Nanobody design against a bacterial AraC/XylS-type helix-turn-helix protein

The nanobody covers a surface of short helical stretches and adjoining loops on its target, a bacterial protein containing an AraC/XylS-type helix-turn-helix domain. The surface mixes hydrophobic side chains with charged and polar ones. All structures and effects on binding described here come from a prediction model, so they are plausible estimates and not measurements.

Target sequence: MNISMTHLDLLENKQDIPILALGIQKEILYRILMGEQGHRLRHIVSIGSTSYRISQSIEWLKKNFNHSFSIHALAEQVNMSASSFHQHFKTMTSTTPLQFQKQLRLQEARRLMFEERLDAATASFQVGYESPSQFNREYARLFGLPPLQDISKLHDLSNI

Starting nanobody sequence: QVQLQESGGGTVQPGGSLKLSCSAAPELDFSKYNFGWFRQAPGQEREFVAGIRWEGGSTYYADSVKGRFTISRDNAMNAVYLQMNSVKAEDTAVYYCAALKYRGRGSRGRTKAYWGQGTQVTVSS

Co-folded model of the target and the binder:
């Protein structure tokens, strides 16, 4: 397994810098699941296993995080009970399906603001938030700064 | 080519009401776009006012207008509306309708926005 090199890849991707606040172990797993390395891990796990079913749900979430979803429907889609799905999802990802969706939304909103120059309200709307207040609170909780201050800081750092 | 046309702008007294309309050409597939109202006052940057998602119809409001403005849509008329109530002087701006398409993380493409030409709203005594 190439975990040490995955750490270096995470540090080179500025959009993933805020995920490092979740802890090194969680950041490694998140990066593996979101990137090319997640595909390689799925090759090792047998088809139909619990880990394979969770990885399928993660792929679905990566493509559909901007829509609301039912935990029961997602669990059924991968042939798991809701309770088993929630438990194994948490074991594998160290978070819940809903919190994982929030992380995906916040990371994408940050990318939209930083790379595509969207304002915070437009970015939060595009990734599926229903309240600017909730977006601002959850963004600051994850990244340590409100959206505008965080993006301003990132632009300052990229100019160095 | 996506063409959007705003209407319903004008002058209104503080505390009054005004309804803006945004219509789209028939070739626009509304199921592929979220819609938003934006506004720009002189000397300020354009800001998001309200949005409505086509899928599920959920709405989103800037804090400065929440409780006073209502966004809605009419599928039969291919139109989006902004009902402005209890207007304030700070609501004076050119209001723009936009069709917004989120392309997703895997597409690597830029998020596209198609804009109308704008309609002036002036709140004055």
């Amino acid at each position: 397994m190439n975990i040490s090199m995955t750490h270096l890849d995470l540090l080179e991707n500025k959009q993933d810098i805020p995920i490092l606040a979740l802890g090194i172990q969680k950041e490694i797993l998140y990066r593996i699941l979101m990137g090319e390395q997640g595909h390689r891990l799925r090759h090792i796990v047998s088809i139909g296993s619990t880990s394979y079913r969770i990885s399928q749900s993660i792929e679905w979430l990566k493509k559909n995080f901007n829509h609301s979803f039912s935990i029961h429907a997602l669990a059924e889609q991968v042939n798991m009970s809701a309770s088993s799905f929630h438990q194994h999802f948490k074991t594998m990802t160290s978070t819940t399906p809903l919190q994982f969706q929030k992380q995906l939304r916040l990371q994408e909103a940050r990318r939209l603001m930083f790379e595509e120059r969207l304002d915070a309200a437009t970015a939060s709307f595009q990734v599926g938030y229903e309240s600017p207040s909730q977006f601002n609170r959850e963004y600051a909780r994850l990244f340590g700064l409100p959206p505008l201050q965080d993006i301003s800081k990132l632009h300052d750092l990229s100019n160095i | 080519q996506v063409q959007l046309q705003e209407s319903g702008g004008g002058t209104v007294q503080p505390g009054g009401s005004l309804k803006l309309s945004c219509s789209a050409a028939p070739e626009l597939d509304f199921s592929k776009y979220n819609f938003g109202w934006f506004r720009q006052a002189p000397g300020q940057e354009r800001e998001f006012v309200a949005g409505i998602r086509w899928e599920g119809g959920s709405t989103y409001y800037a804090d400065s207008v929440k409780g006073r403005f209502t966004i809605s849509r009419d599928n039969a008329m291919n139109a989006v509306y902004l009902q402005m109530n209890s207007v304030k002087a700070e609501d004076t701006a050119v209001y723009y309708c936009a069709a917004l398409k989120y392309r997703g993380r895997g597409s690597r493409g830029r998020t596209k926005a198609y804009w109308g030409q704008g309609t002036q709203v002036t709140v004055s005594s």

Residues are numbered sequentially along each chain, not by an antibody scheme. At the start, the binder's N34 (CDR1), F48 (framework), R53 and Y60 (CDR2) and L100 (CDR3) surround the target's F125. The binder's E55 hydrogen-bonds to target H67, and in CDR3, Y102 and T111 hydrogen-bond to target E108 and E116 respectively. Each step makes one mutation in the parent, the best design so far, and is judged against it.

Step 1 makes R53V in CDR2, and predicted binding is greatly reduced. The arginine lies against the target's F125 and G128 and hydrogen-bonds to the backbone of F125 and Y129. Valine is too short to reach as far and has no side-chain donor, which probably explains why the model finds no reliable complex.

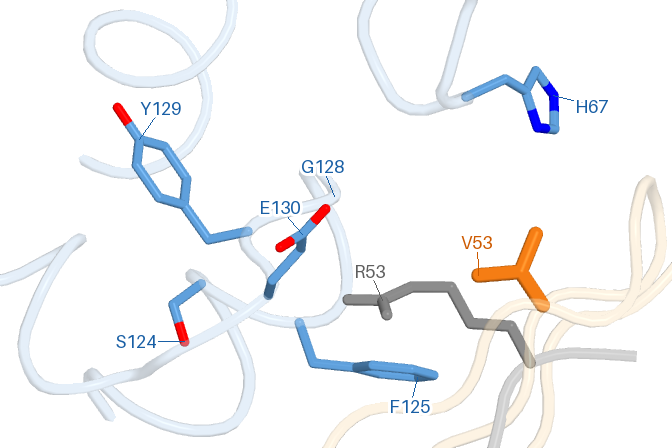
R53V near target F125, G128 and Y129, with the old side chain gray, the new one orange and target residues blue. These views use one predicted model apiece and draw its polar contacts as dashes; the description keeps to bonds found in a majority of the models.

Step 2, L100T in CDR3, sharply reduces predicted binding. Leucine gives the target's F125 ring a nonpolar surface to rest against. Threonine is shorter and partly polar, so it presumably covers the ring less well, and the variant cannot be placed with confidence.

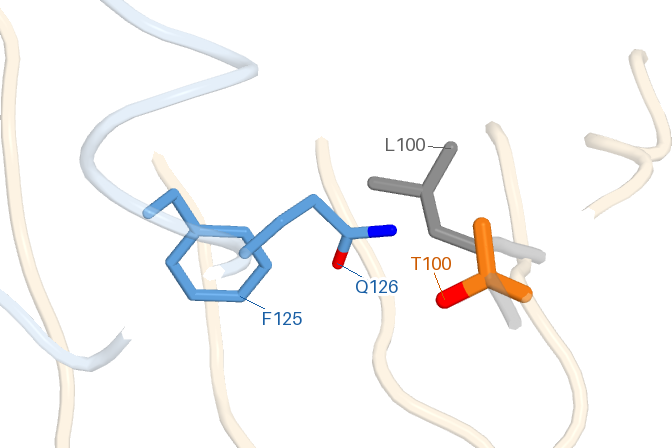
L100T, laid onto the parent's pose, beside target F125 and Q126.

With G104P in CDR3, step 3 improves predicted binding. The glycine makes no consistent contact, whereas proline sits against the target's K63, F65 and N66. Elsewhere, the binder's Y60 gains a hydrogen bond to the backbone of target A121, and Y102 reaches target Q126. Proline adds contact surface and restricts the backbone, and either could help settle the loop. This design becomes the parent.

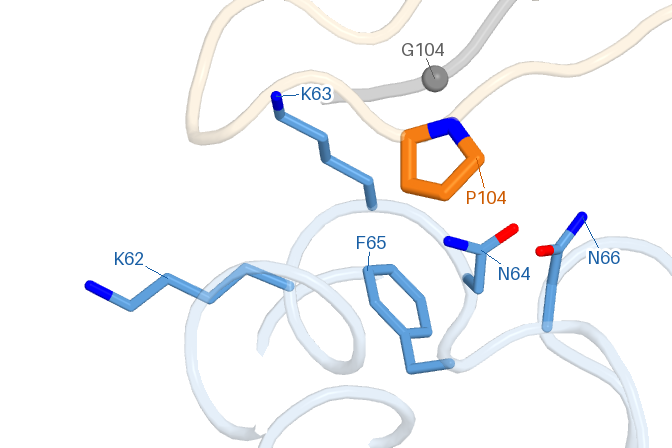
G104P with target K63, F65 and N66.

Step 4 tries L100Q, and predicted binding is reduced by a wide margin. Glutamine is long enough to replace leucine but brings a polar amide to the target's F125. No convincing complex emerges, which suggests that length alone is not enough here.

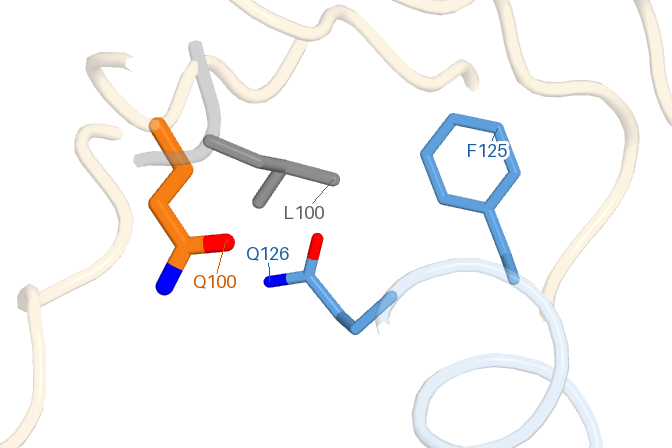
L100Q, laid onto the parent's pose, next to target F125 and Q126.

P104R, in step 5, leaves predicted binding essentially unchanged. Arginine keeps the contacts with the target's K63 and F65, gives up N66, and adds a hydrogen bond to the K62 backbone and a salt bridge with E108. The binder's N34 gains a hydrogen bond to target Q126, while Y60 loses its bond to A121. The binder's R108 pairs with target E115 but also approaches the positive R111. The new polar contacts may merely offset those losses and the greater flexibility of arginine. The parent keeps proline.

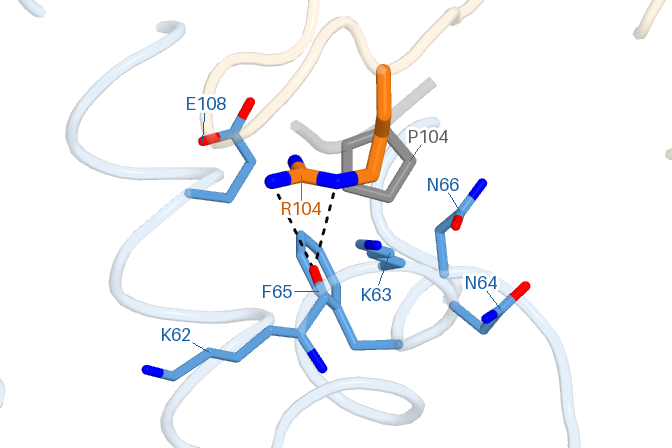
P104R among target K62, K63, F65, N66 and E108.

Step 6 introduces T111R in CDR3, with a large reduction in predicted binding. The threonine hydrogen-bonds to the target's E116 through both its backbone and its hydroxyl. Arginine might seem a natural partner for glutamate, but the model loses confidence in the complex. The short-range bonding probably depends on a compact side chain.

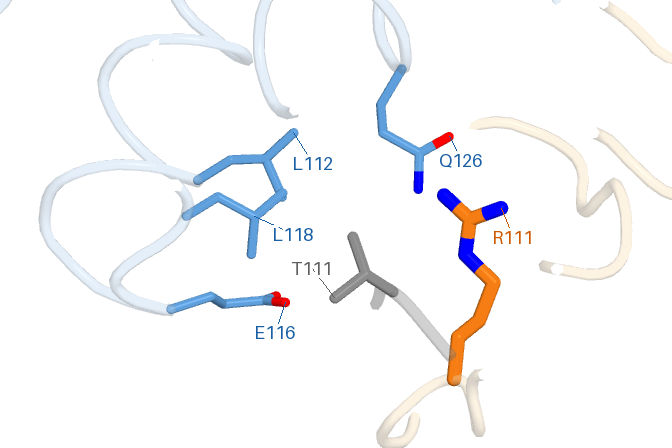
T111R, laid onto the parent's pose, with target L112, E116 and L118.

In step 7, Y102H in CDR3 reduces predicted binding severely. Tyrosine lies against the target's N66, E108, L112 and Q126 and hydrogen-bonds to E108. Histidine is also aromatic, but it is smaller and more polar and likely cannot fill the space while reaching the glutamate. Its binding position is left uncertain.

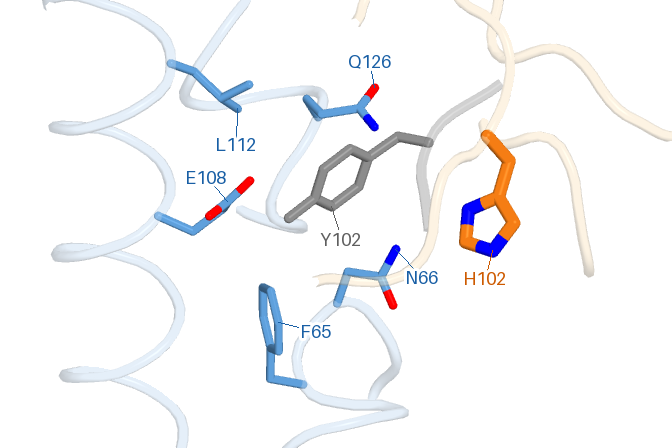
Y102H amid target N66, E108, L112 and Q126.

Step 8 places N34F in CDR1, and predicted binding is much reduced. The asparagine already touches the target's F125. Although aromatic rings often pair well, this variant has no dependable binding position, perhaps because the neighbouring binder residues leave no room for another ring.

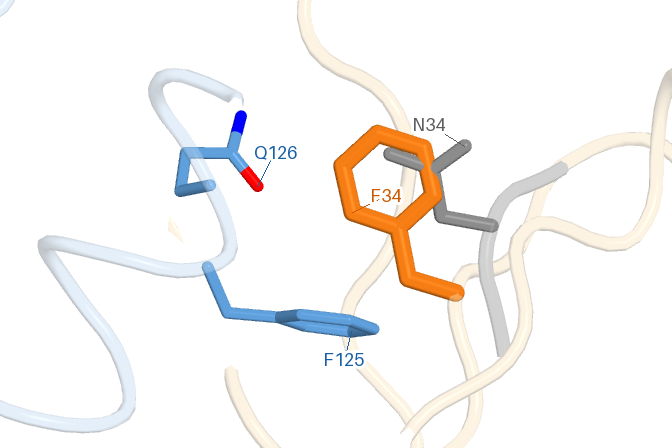
N34F beside target F125 and Q126.

After G51S in CDR2, step 9 shows greatly reduced predicted binding. The glycine only grazes the target's F125, so lost contact does not explain why the model can no longer place the binder. Even a small side chain may crowd the space the ring occupies.

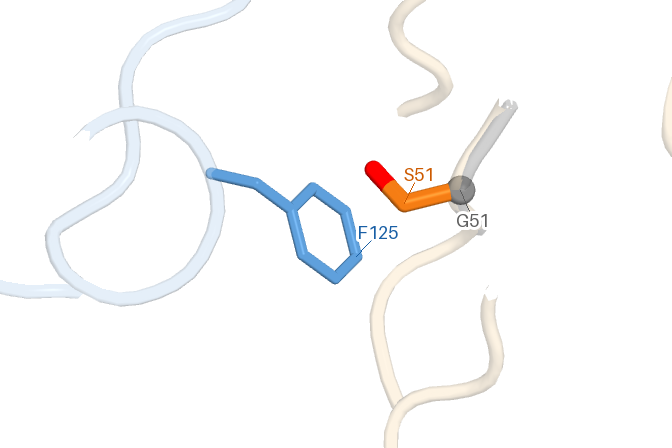
G51S, laid onto the parent's pose, near target F125.

Step 10 is T111E, which strongly reduces predicted binding and yields no trustworthy complex. It removes the hydroxyl that bonds to the target's E116 and would bring a negative charge close to that glutamate. Repulsion may contribute, but arginine fares badly too, so the size and hydrogen bonding of threonine are the likelier common explanation.

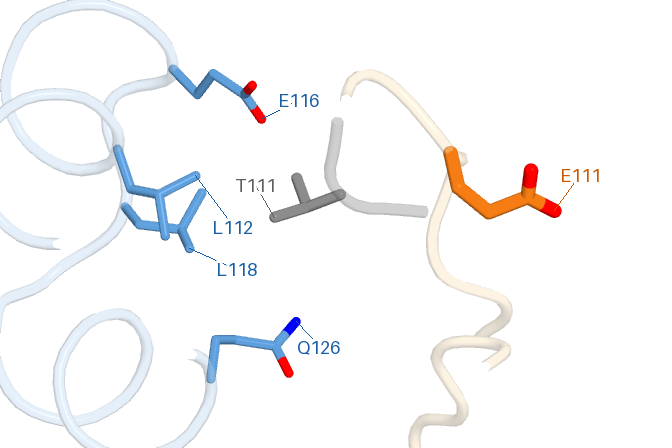
T111E, laid onto the parent's pose, with target L112, E116 and L118.

Step 11 tests L100V, and predicted binding is heavily reduced, with no settled position for the binder. Valine is nonpolar like leucine, but it is shorter and branches nearer the backbone. Together with the threonine and glutamine results, this suggests that contact with the target's F125 needs both reach and hydrophobicity.

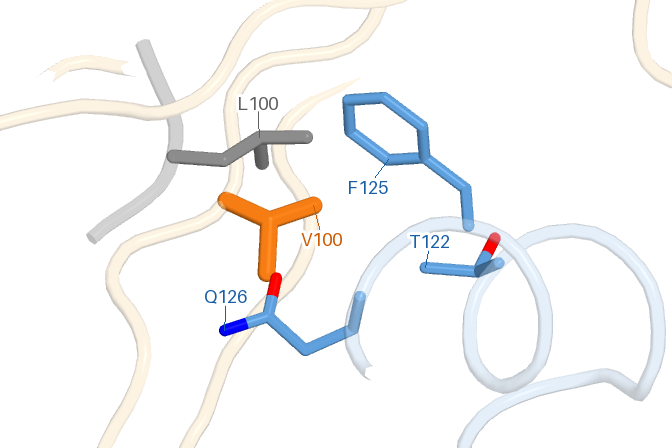
L100V near target T122, F125 and Q126.

Step 12 repeats R53V, now on the parent carrying P104, and predicted binding is again far reduced. The complex is once more uncertain. The improvement in CDR3 evidently cannot make up for the arginine's bonds to the backbone of target F125 and Y129.

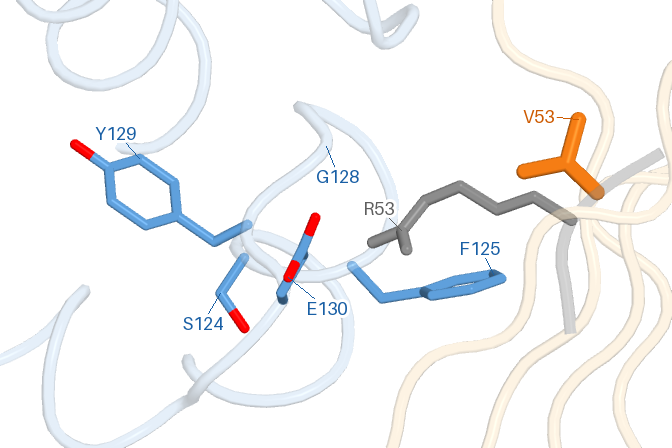
R53V with target F125, G128 and Y129.

For S107G in CDR3, step 13 gives improved predicted binding. Serine has no stable contact, while glycine forms a main-chain hydrogen bond with the backbone of the target's K62. The binder's adjacent R108 now forms a salt bridge with target E115 and rests against target R111, despite their like charges. Removing the side chain probably lets the loop bend or approach more closely. The mutation joins G104P in the parent.

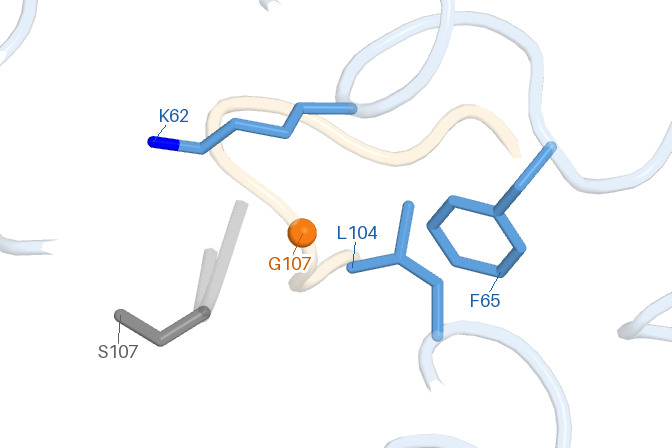
S107G, with the earlier binder laid onto the new pose, near target K62, F65 and L104.

Step 14 changes the same position with G107I, and predicted binding is reduced. The backbone bond to the target's K62 disappears, and isoleucine only brushes target E108. Since neither serine nor isoleucine makes that bond, the advantage seems to lie in having no side chain. Glycine stays.

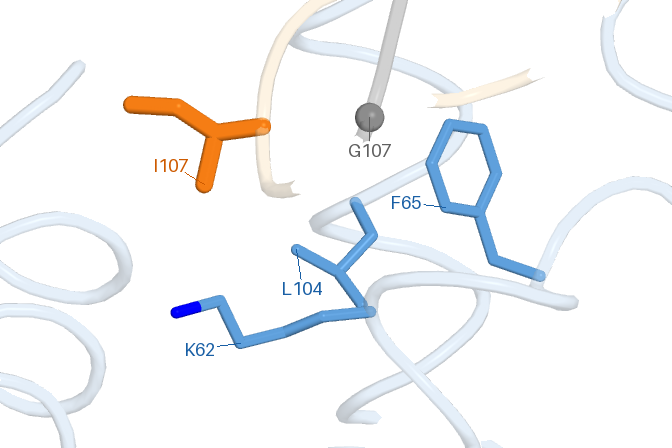
G107I near target K62, F65 and L104.

L100D, the mutation in step 15, reduces predicted binding markedly. Aspartate trades leucine's packing against the target's F125 for a hydrogen bond to Q126. The binder's F48 also loses contact with target T122, G107 loses its bond to K62, and R108 no longer sits so near the charge of target R111. One added hydrogen bond appears to be poor compensation for placing a short, charged group beside the ring.

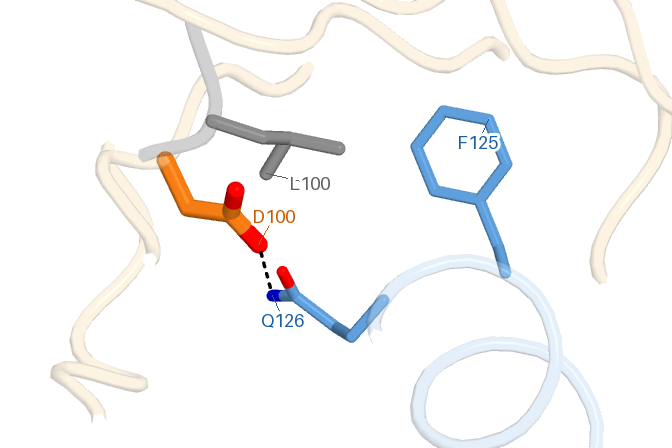
L100D beside target F125 and Q126.

Step 16 restores the original residue with P104G, and predicted binding is greatly reduced. Proline's contacts with the target's K63, F65 and N66 shrink to a faint touch on F65. The binder's G107 also loses its bond to K62, and R108 pulls away from target R111. This suggests that G107 relies on position 104 to hold the loop in place.

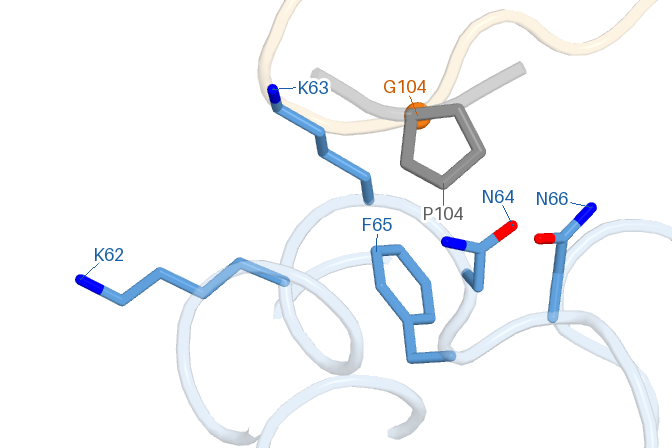
P104G with target K63, F65 and N66.

Step 17 makes R53N, and the reduction in predicted binding is large, with no credible complex. Unlike valine, asparagine can donate hydrogen bonds, but it is uncharged and much shorter than arginine. Reaching the backbone of target F125 and Y129 probably requires a long side chain with donors at its tip.

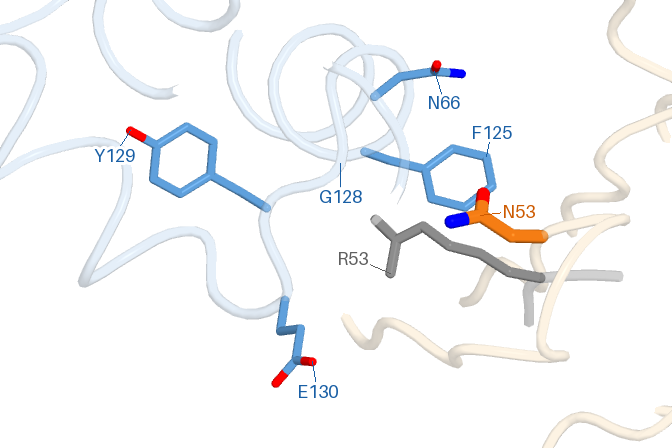
R53N near target F125, G128 and Y129.

Step 18 introduces G56D in CDR2, and predicted binding is improved. Glycine makes no lasting contact, and aspartate only just meets the target's S68, so the contacts do not explain the gain. An effect on the shape of the loop is possible. The mutation is kept.

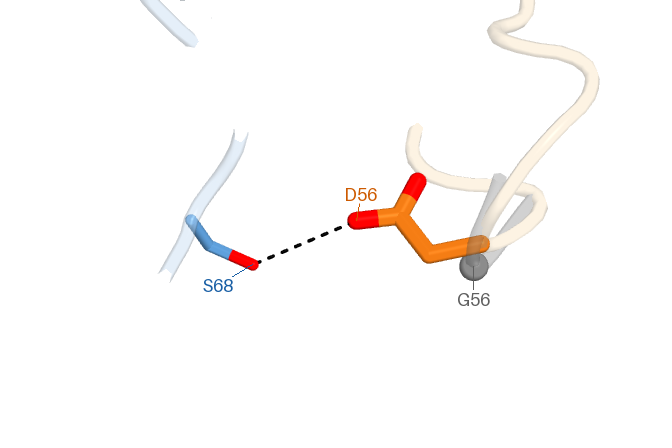
G56D near target S68.

The best design carries G56D, G104P and S107G. Its predicted binding is greatly improved over the start, and the model is confident in its interface.

Final nanobody sequence: QVQLQESGGGTVQPGGSLKLSCSAAPELDFSKYNFGWFRQAPGQEREFVAGIRWEDGSTYYADSVKGRFTISRDNAMNAVYLQMNSVKAEDTAVYYCAALKYRPRGGRGRTKAYWGQGTQVTVSS

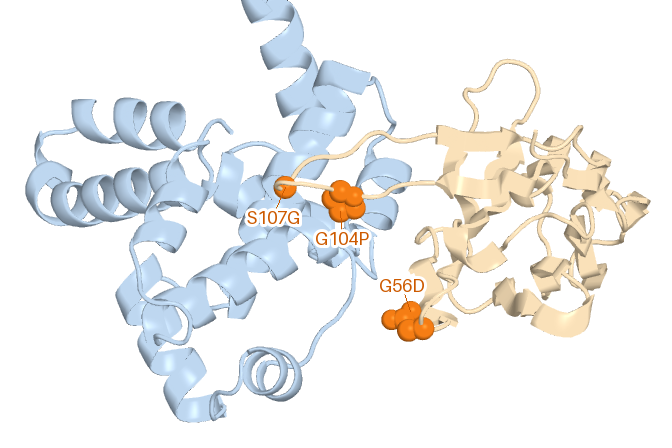
The final complex, with the target pale blue, the binder pale orange and the side chains that differ from the start as orange spheres.

On this target, the predictions favor a close fit around F125. That means leucine at binder position 100, arginine at 53 to reach the target backbone, and the modest N34 and G51 left as they are. The binder's F48 and Y60 complete this patch and E55 bonds to target H67, although none of these was varied. In CDR3, the predictions favor tyrosine at 102 for target E108 and L112, and threonine at 111 for target E116.

The predicted gains come from loop positions that start without steady contacts. Proline at binder position 104 suits target F65 and N66, with arginine about as good where tested. Glycine at 107 allows the backbone bond to target K62, and aspartate at 56 is favored for reasons that remain unclear. The changes to avoid are shorter or polar residues at 100, shorter ones at 53, histidine at 102, added bulk at 34, 51 or 107, glycine at 104, and long side chains of either charge at 111.